Interviewer: The target is protein adenylyltransferase, possibly just one domain of it: MFMSQDRPKLSLEALRQRRSDILQIAKAHGARNVRVFGSVARGDEGSDSDIDLLVDLEPRRNLMDLGHLIMDLQDLLGRRVDVVEPEALHWYIRDRVLKEAVVL

The starting minibinder is: SIFSDEFLRLLEQFVRAFVNNGRLSDKQLDEFIEFLIEEVGKENPEFGKELAESYRKEREKGYSSEEAYREIKRKLKRNFPELRKYFDQ

Backbone model:
């Protein structure tokens, strides 16, 4: 009998069920155009996979806004979340990430 | 810890973002360094001032944001051992 419980994977579909809450939190921190990339976007996520999000921040927002956005999303989703702006992506992978990213 | 839970959570997130694939731009890394100096300065104003001066001097000498971060990190780990686990995750 199971003595422990593994966390279920947080798939793209599961994220989209929370779309309204995710987008409201993003907007509160000046983030828009929320996209998913990485393992969840490719459909190869595991139960311990980070949730990788790509956003556009308003020009007057800074790292603190991004940090609080990350914290609020982690509180909502119960998973580790990384939020990245396109300009922070390494140039070598930027094109690939942008092509794989899917709108939440 | 004398540091707030909010500070420690943000510290953890920003270290992870930097270490994991360098997902902070140079500008964001400088913002992170300034955040560290400001928060430490709330707890120890004289040390915060010394860090700010040291950081400013290093950047004037042409050290990169990453090099300046490494030096600030070293000083913080030395003076606040409880922060070591957040930097060494």
């Amino acid at each position: 009998m199971f003595m422990s419980q593994d966390r279920p994977k947080l798939s793209l579909e599961a994220l989209r069920q929370r779309r309204s809450d995710i987008l409201q939190i993003a907007k509160a921190h000046g983030a828009r155009n929320v996209r998913v990339f990485g393992s969840v976007a490719r459909g190869d996520e595991g139960s311990d996979s980070d949730i990788d999000l790509l956003v556009d921040l308003e020009p007057r927002r800074n790292l603190m806004d991004l940090g609080h956005l990350i914290m609020d999303l982690q509180d909502l989703l119960g998973r580790r979340v990384d939020v990245v702006e396109p300009e922070a992506l390494h140039w070598y992978i930027r094109d690939r990430v942008l092509k794989e990213a899917v709108v939440l | 810890s004398i540091f707030s839970d909010e500070f420690l959570r943000l510290l953890e997130q920003f270290v992870r973002a930097f270490v994991n694939n360098g997902r902070l731009s140079d500008k964001q890394l400088d913002e992170f360094i300034e955040f560290l100096i400001e928060e430490v300065g709330k707890e120890n104003p004289e040390f915060g001032k010394e860090l700010a001066e040291s950081y400013r001097k290093e950047r004037e000498k042409g050290y990169s944001s990453e090099e300046a971060y490494r030096e600030i990190k070293r000083k913080l780990k030395r003076n606040f051992p409880e922060l070591r686990k957040y930097f060494d995750q």

Designer: Every structure and effect on binding here is a computed prediction, presumably a reasonable guess, and none is measured.

Interviewer: We begin with R16→Y and R23→Q in the binder. R16, in helix 1, forms salt bridges with target D50 and D82, hydrogen bonds to Q74 and the V81 backbone, and lies against R80. Loop residue R23 rests on target F37 and V84 and pairs with D52 and D82. Could these mutations weaken the interaction?

Designer: Yes, they likely weaken it, so the starting design remains the baseline. Y16 hydrogen bonds to target D50 and still meets R80, while Q23 only grazes V84 and A88. Removing both positive charges from beside the target's aspartates is a plausible cause, though neither mutation can be singled out.

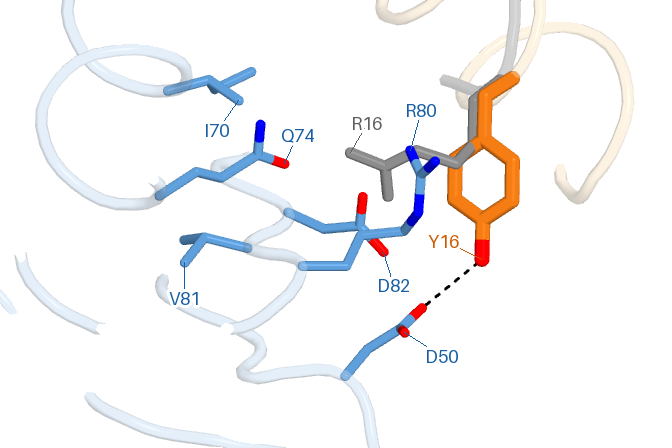
Binder R16→Y, with the old side chain gray, the new one orange, and target D50, I70, Q74, R80, V81 and D82 blue. Dashes in these pictures mark polar contacts in a single prediction; the description keeps to bonds found in a majority of the models.

Interviewer: Binder R56, in helix 3, has no lasting contact with the target. Tell me what R56→Y does to affinity.

Designer: It lowers predicted affinity sharply, and we keep R56. The tyrosine makes no lasting contact either, so the interface doesn't explain this. Perhaps the arginine supports the binder's own fold.

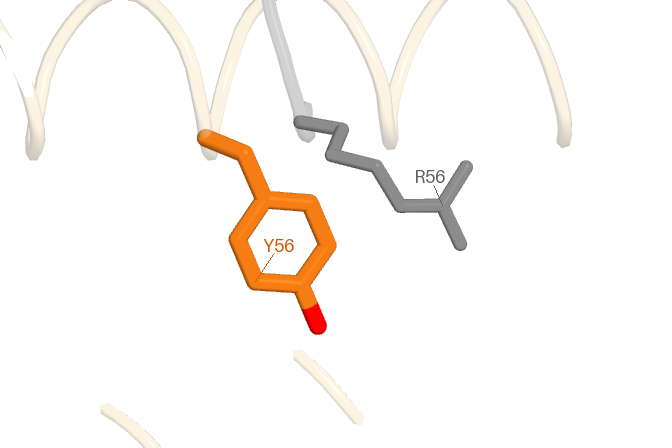
Binder R56→Y, with no target residue near enough to draw.

Interviewer: V19, in the binder's helix 1, also lacks a steady target contact. Does V19→S compromise recognition?

Designer: No, predicted recognition improves, and S19 enters the baseline. The small, polar serine doesn't engage the target either, so any benefit is presumably indirect.

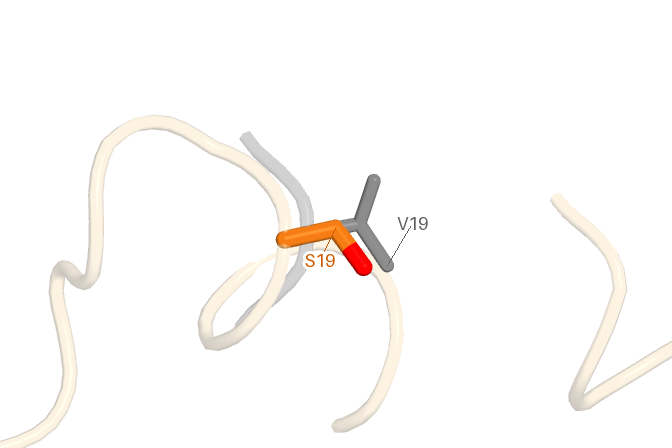
Binder V19→S, with no target residue in drawing range.

Interviewer: Binder S65, in helix 4, makes no stable contact with the target. Would the S65→P variant bind weaker than the baseline, or stronger?

Designer: Probably neither; the predictions are roughly equal, and S65 stays. Proline also stays clear of the target. It often disrupts helices, but seems tolerated here, near the start of one.

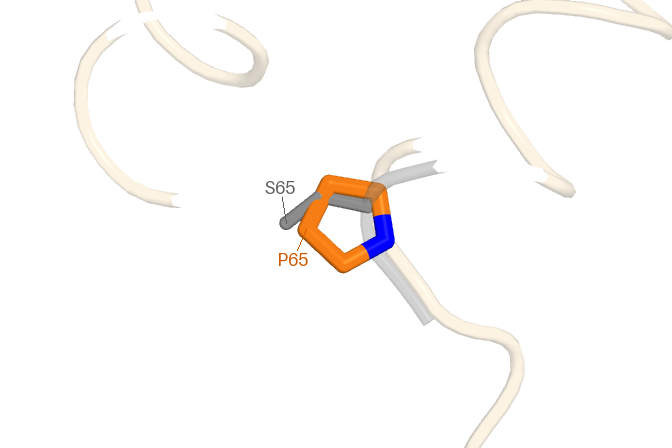
Binder S65→P, with no target residue close enough to show.

Interviewer: Binder G22, in the loop, just brushes target A88. Q28, in helix 2, lies against target L63 and hydrogen bonds to E85. If G22→W and Q28→F were the only differences from the baseline, would binding remain the same?

Designer: No, it is predicted to fall steeply, and both are dropped. W22 finds no steady partner, and F28 touches target L63 and A88 but gives up the E85 bond. Binder F14 loses target M64, and R23 loses F37 and D82. Replacing a flexible glycine may distort the loop, or losing the polar contact may hurt; this round can't separate them.

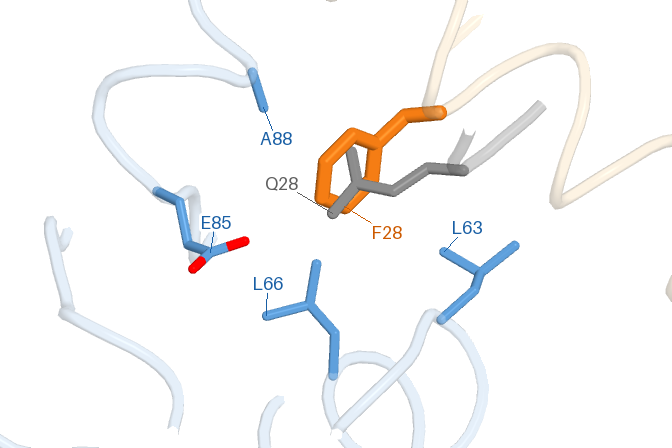
Binder Q28→F beside target L63, L66, E85 and A88.

Interviewer: Take binder Q28 alone, with those same contacts to target L63 and E85. Could Q28→R weaken the interaction?

Designer: Unlikely; it is expected to strengthen it, and R28 joins the baseline. Arginine lies along target N62 and L63 and forms a salt bridge with E85, although binder L10 loses touch with target H68. A long, flexible chain with a positive tip probably suits a leucine beside a glutamate.

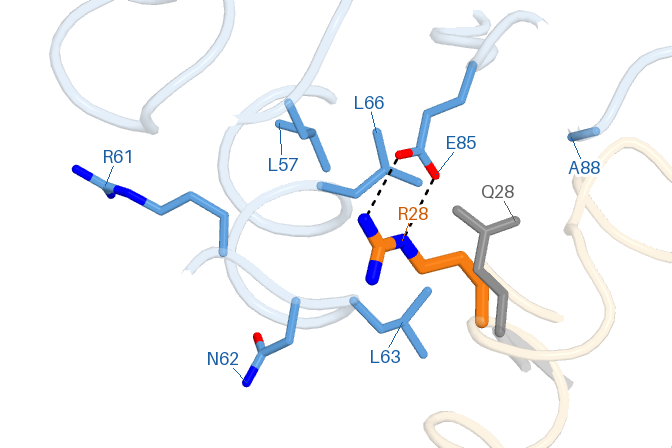
Binder Q28→R among target L57, R61, N62, L63, L66, E85 and A88.

Interviewer: With binder R28 now against target N62 and L63 and paired with E85, tell me what R28→Y does to affinity.

Designer: It lowers it greatly in the prediction, so R28 stays. Tyrosine touches the same target residues and hydrogen bonds to E85. Binder K27 gains a salt bridge to target E87, while binder E31 loses target N62. Since neutral glutamine also fares worse than arginine, charge probably matters, and a rigid ring may fit poorly too.

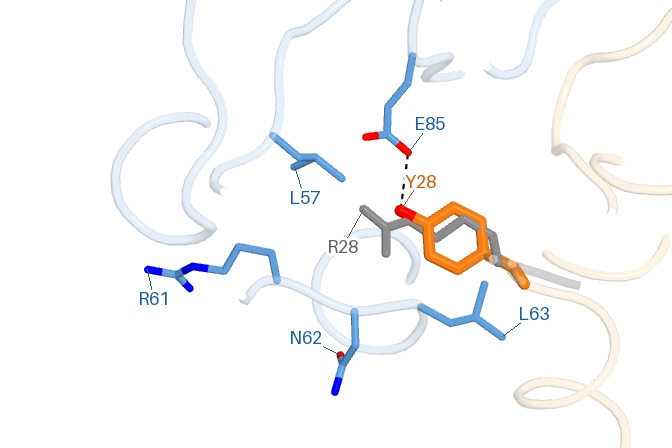
Binder R28→Y with target L57, R61, N62, L63 and E85.

Interviewer: Binder S25, in the loop, rests on target A88. Does S25→T compromise recognition?

Designer: No, modelled recognition is essentially unaffected, and the baseline keeps serine. Threonine, larger by a methyl group, touches target E87 as well as A88, but that seems to add little.

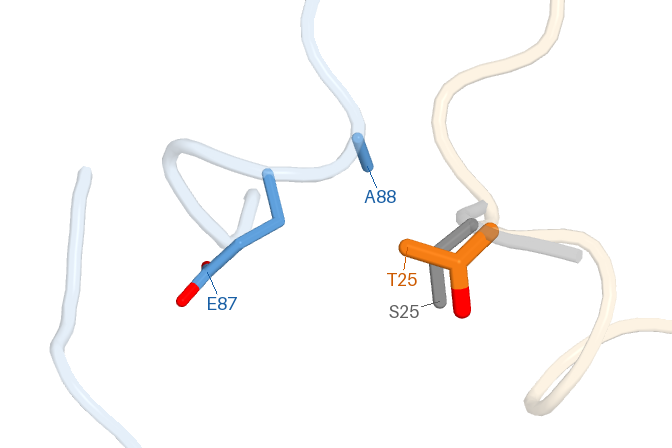
Binder S25→T next to target E87 and A88.

Interviewer: Binder E31, in helix 2, sits against target N62 and L63 and hydrogen bonds to the L63 backbone. Would the E31→Y variant bind weaker or stronger?

Designer: Much weaker, most likely, so E31 stays. The prediction settles on no reliable arrangement of the complex, leaving no new contacts to describe. A bulky ring may be unable to accept that backbone hydrogen bond as glutamate does.

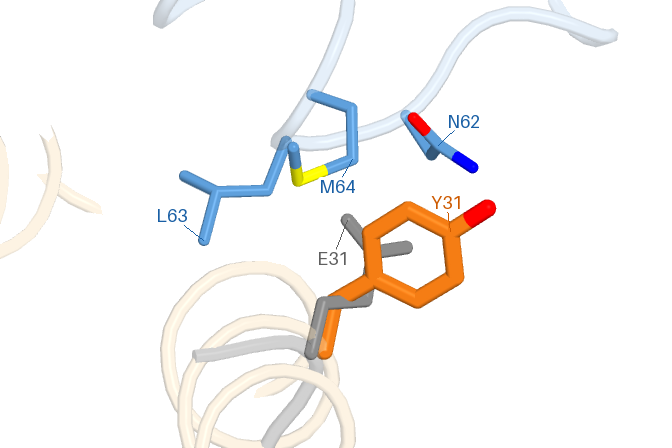
Binder E31→Y, laid onto the earlier design's pose, with target N62, L63 and M64.

Interviewer: Binder R23 contacts target F37, V84, D52 and D82, and binder E31 meets target N62 and L63. If R23→A and E31→D were the only changes, would binding remain the same?

Designer: No, it is predicted to decrease a great deal, and neither is kept. The binder shifts: A23 and S25 make backbone hydrogen bonds to target H90 and A88, and D31 scarcely reaches L63. Binder Q13, F14 and R28 lose target I70, M64 and N62, respectively. Both new side chains may be too short to hold the original placement, but their effects are entangled.

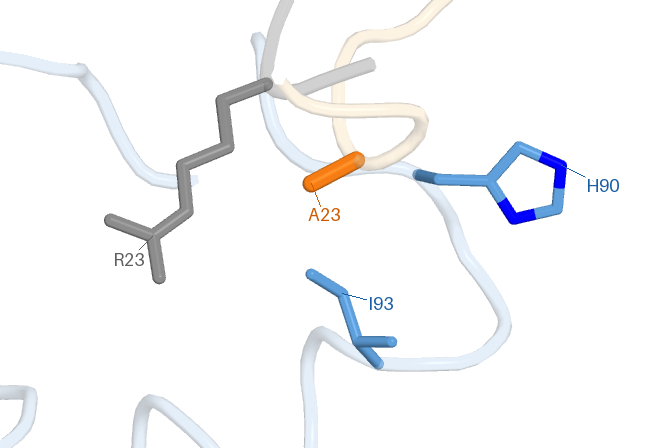
Binder R23→A near target H90 and I93, with the old binder laid onto the new pose.

Interviewer: Now consider R23→K with R28→S. Binder R23 has those same partners, and R28 meets target N62, L63 and E85. Could this pair weaken the interaction?

Designer: Yes, it likely weakens it severely, so the baseline stands. The binder shifts here too. K23 retains target F37 and the aspartate salt bridges, but trades V84 for I93 and the H90 backbone. S28 meets target A88 instead of E85, and binder E31 loses its bond to target L63. Losing the anchor at 28 would fit the earlier rounds, though lysine may share the blame.

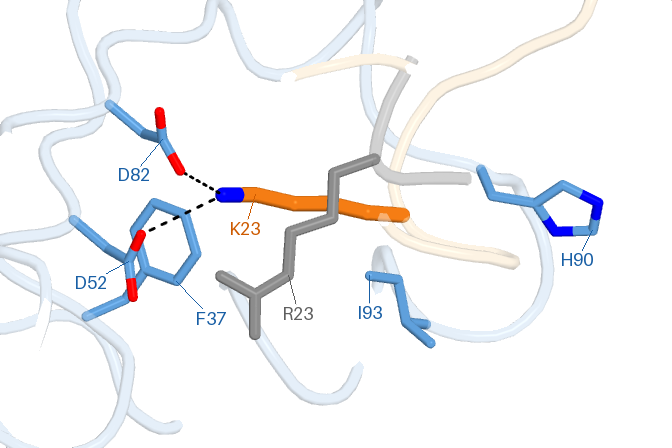
Binder R23→K with target F37, D52, D82, H90 and I93, the old binder laid onto the new pose.

Interviewer: Binder E6, in helix 1, hydrogen bonds to target H68. Tell me what E6→Q does to affinity.

Designer: It leaves predicted affinity about unchanged, and we stay with E6. Glutamine also bonds to target H68, suggesting that the negative charge is dispensable.

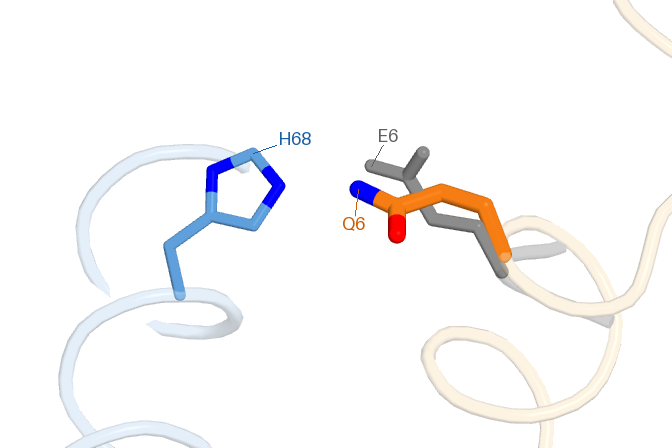
Binder E6→Q beside target H68.

Interviewer: Binder Q13, also in helix 1, lies against target I70 and M71. Does Q13→I compromise recognition?

Designer: No, computed recognition improves, and I13 goes into the baseline. Isoleucine touches the same target residues. Both are hydrophobic, so a nonpolar side chain probably suits them better than an amide, which pays a price for leaving water.

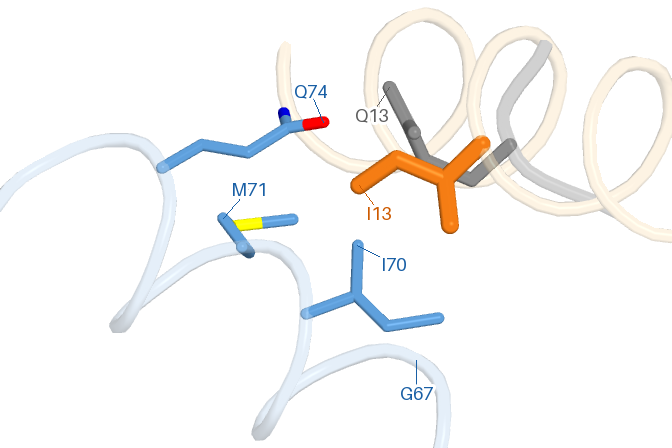
Binder Q13→I facing target G67, I70, M71 and Q74.

Interviewer: In this baseline, binder R23 rests on target F37 and V84 and pairs with D52, while binder S25 touches target A88. Would a variant with R23→Y and S25→T bind weaker or stronger?

Designer: Stronger, the prediction says, and both are carried forward. Y23 gives up the salt bridge but lies against target F37, D82, V84 and L89, and T25 touches E87 and A88. Binder E12 gains a salt bridge to target R80, and binder N21 a hydrogen bond to target D82. Because S25→T alone made little difference earlier, tyrosine is the likelier contributor, perhaps by covering this partly hydrophobic patch more fully.

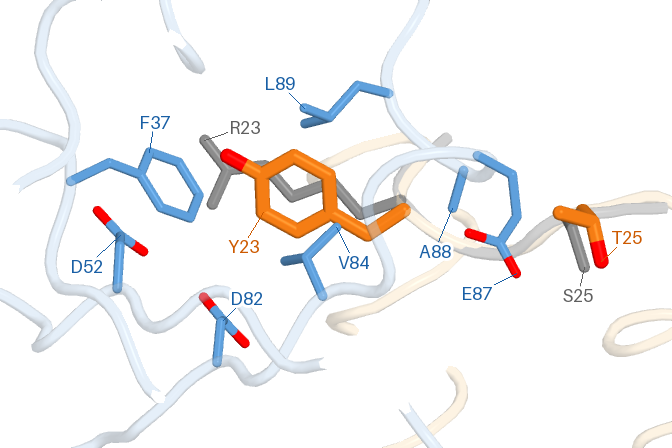
Binder R23→Y and S25→T with target F37, D52, D82, V84, E87, A88 and L89.

Interviewer: Binder F35, in helix 2, presses against target M64. If F35→Y were the only difference from the baseline, would binding remain the same?

Designer: Yes, it is expected to stay about the same, and F35 is retained. Tyrosine meets target M64 too, so the ring probably does the work and the hydroxyl adds little.

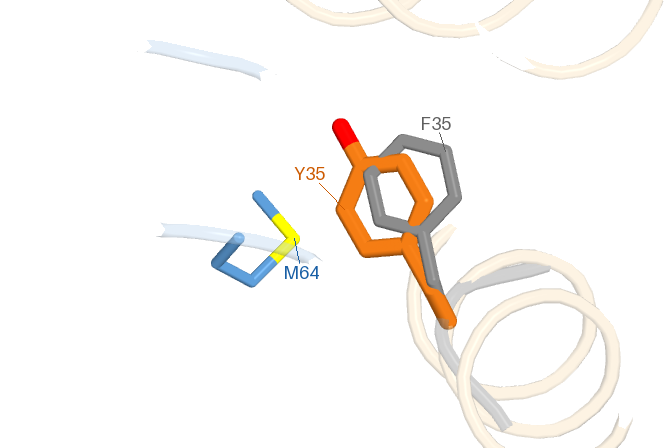
Binder F35→Y against target M64.

Interviewer: Binder E31 still touches target N62 and L63 and bonds to the L63 backbone. Could E31→Q weaken the interaction?

Designer: Unlikely; predicted binding stays similar, and we keep E31. Glutamine loses target N62 but preserves the packing and backbone bond with L63. Alongside the tyrosine and aspartate variants, this suggests that shape and reach matter more than charge.

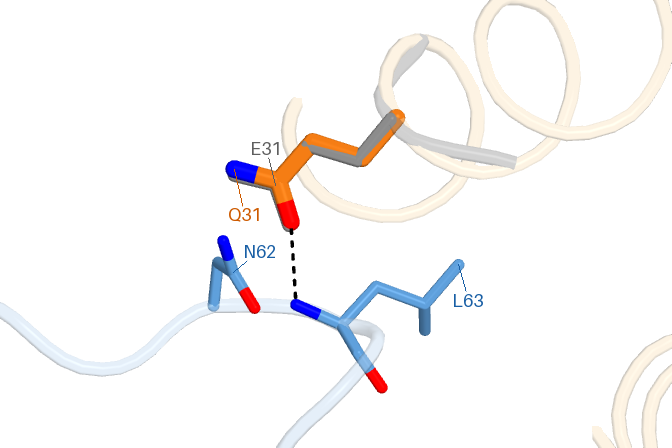
Binder E31→Q beside target N62 and L63.

Interviewer: Which design comes out best overall?

Designer: The one carrying Q13→I, V19→S, R23→Y, S25→T and Q28→R. It is predicted to bind far better than the start, with a confidently modelled interface.

Its sequence is: SIFSDEFLRLLEIFVRAFSNNGYLTDKRLDEFIEFLIEEVGKENPEFGKELAESYRKEREKGYSSEEAYREIKRKLKRNFPELRKYFDQ

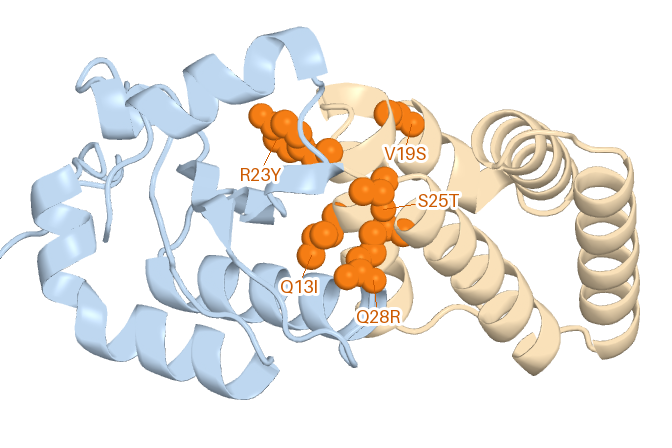
The whole final complex, with the target pale blue, the binder pale orange, and side chains that differ from the start as orange spheres.

Interviewer: So what does this target want from a binder?

Designer: The predictions favor hydrophobic cover for the target's helical stretch from L63 to M71, supplied by binder L10, I13, F14, F32 and F35. They also favor tyrosine at binder position 23, over target F37, V84 and L89.

Around that core, they favor arginine at binder position 28 for target E85, and glutamate or glutamine at 31 for the target's L63 backbone. Binder R9, E12 and R16 pair with target D75, R80 and D82, though none is varied alone. Binder positions 6, 25 and 35 tolerate conservative swaps.

They disfavor tyrosine at binder positions 28 and 31 and, less certainly, short side chains at 23, 28 or 31, bulk at 22, or removing the charges at 16 and 23 together. Away from the interface, they prefer serine at 19 and arginine at 56, for reasons the contacts don't reveal.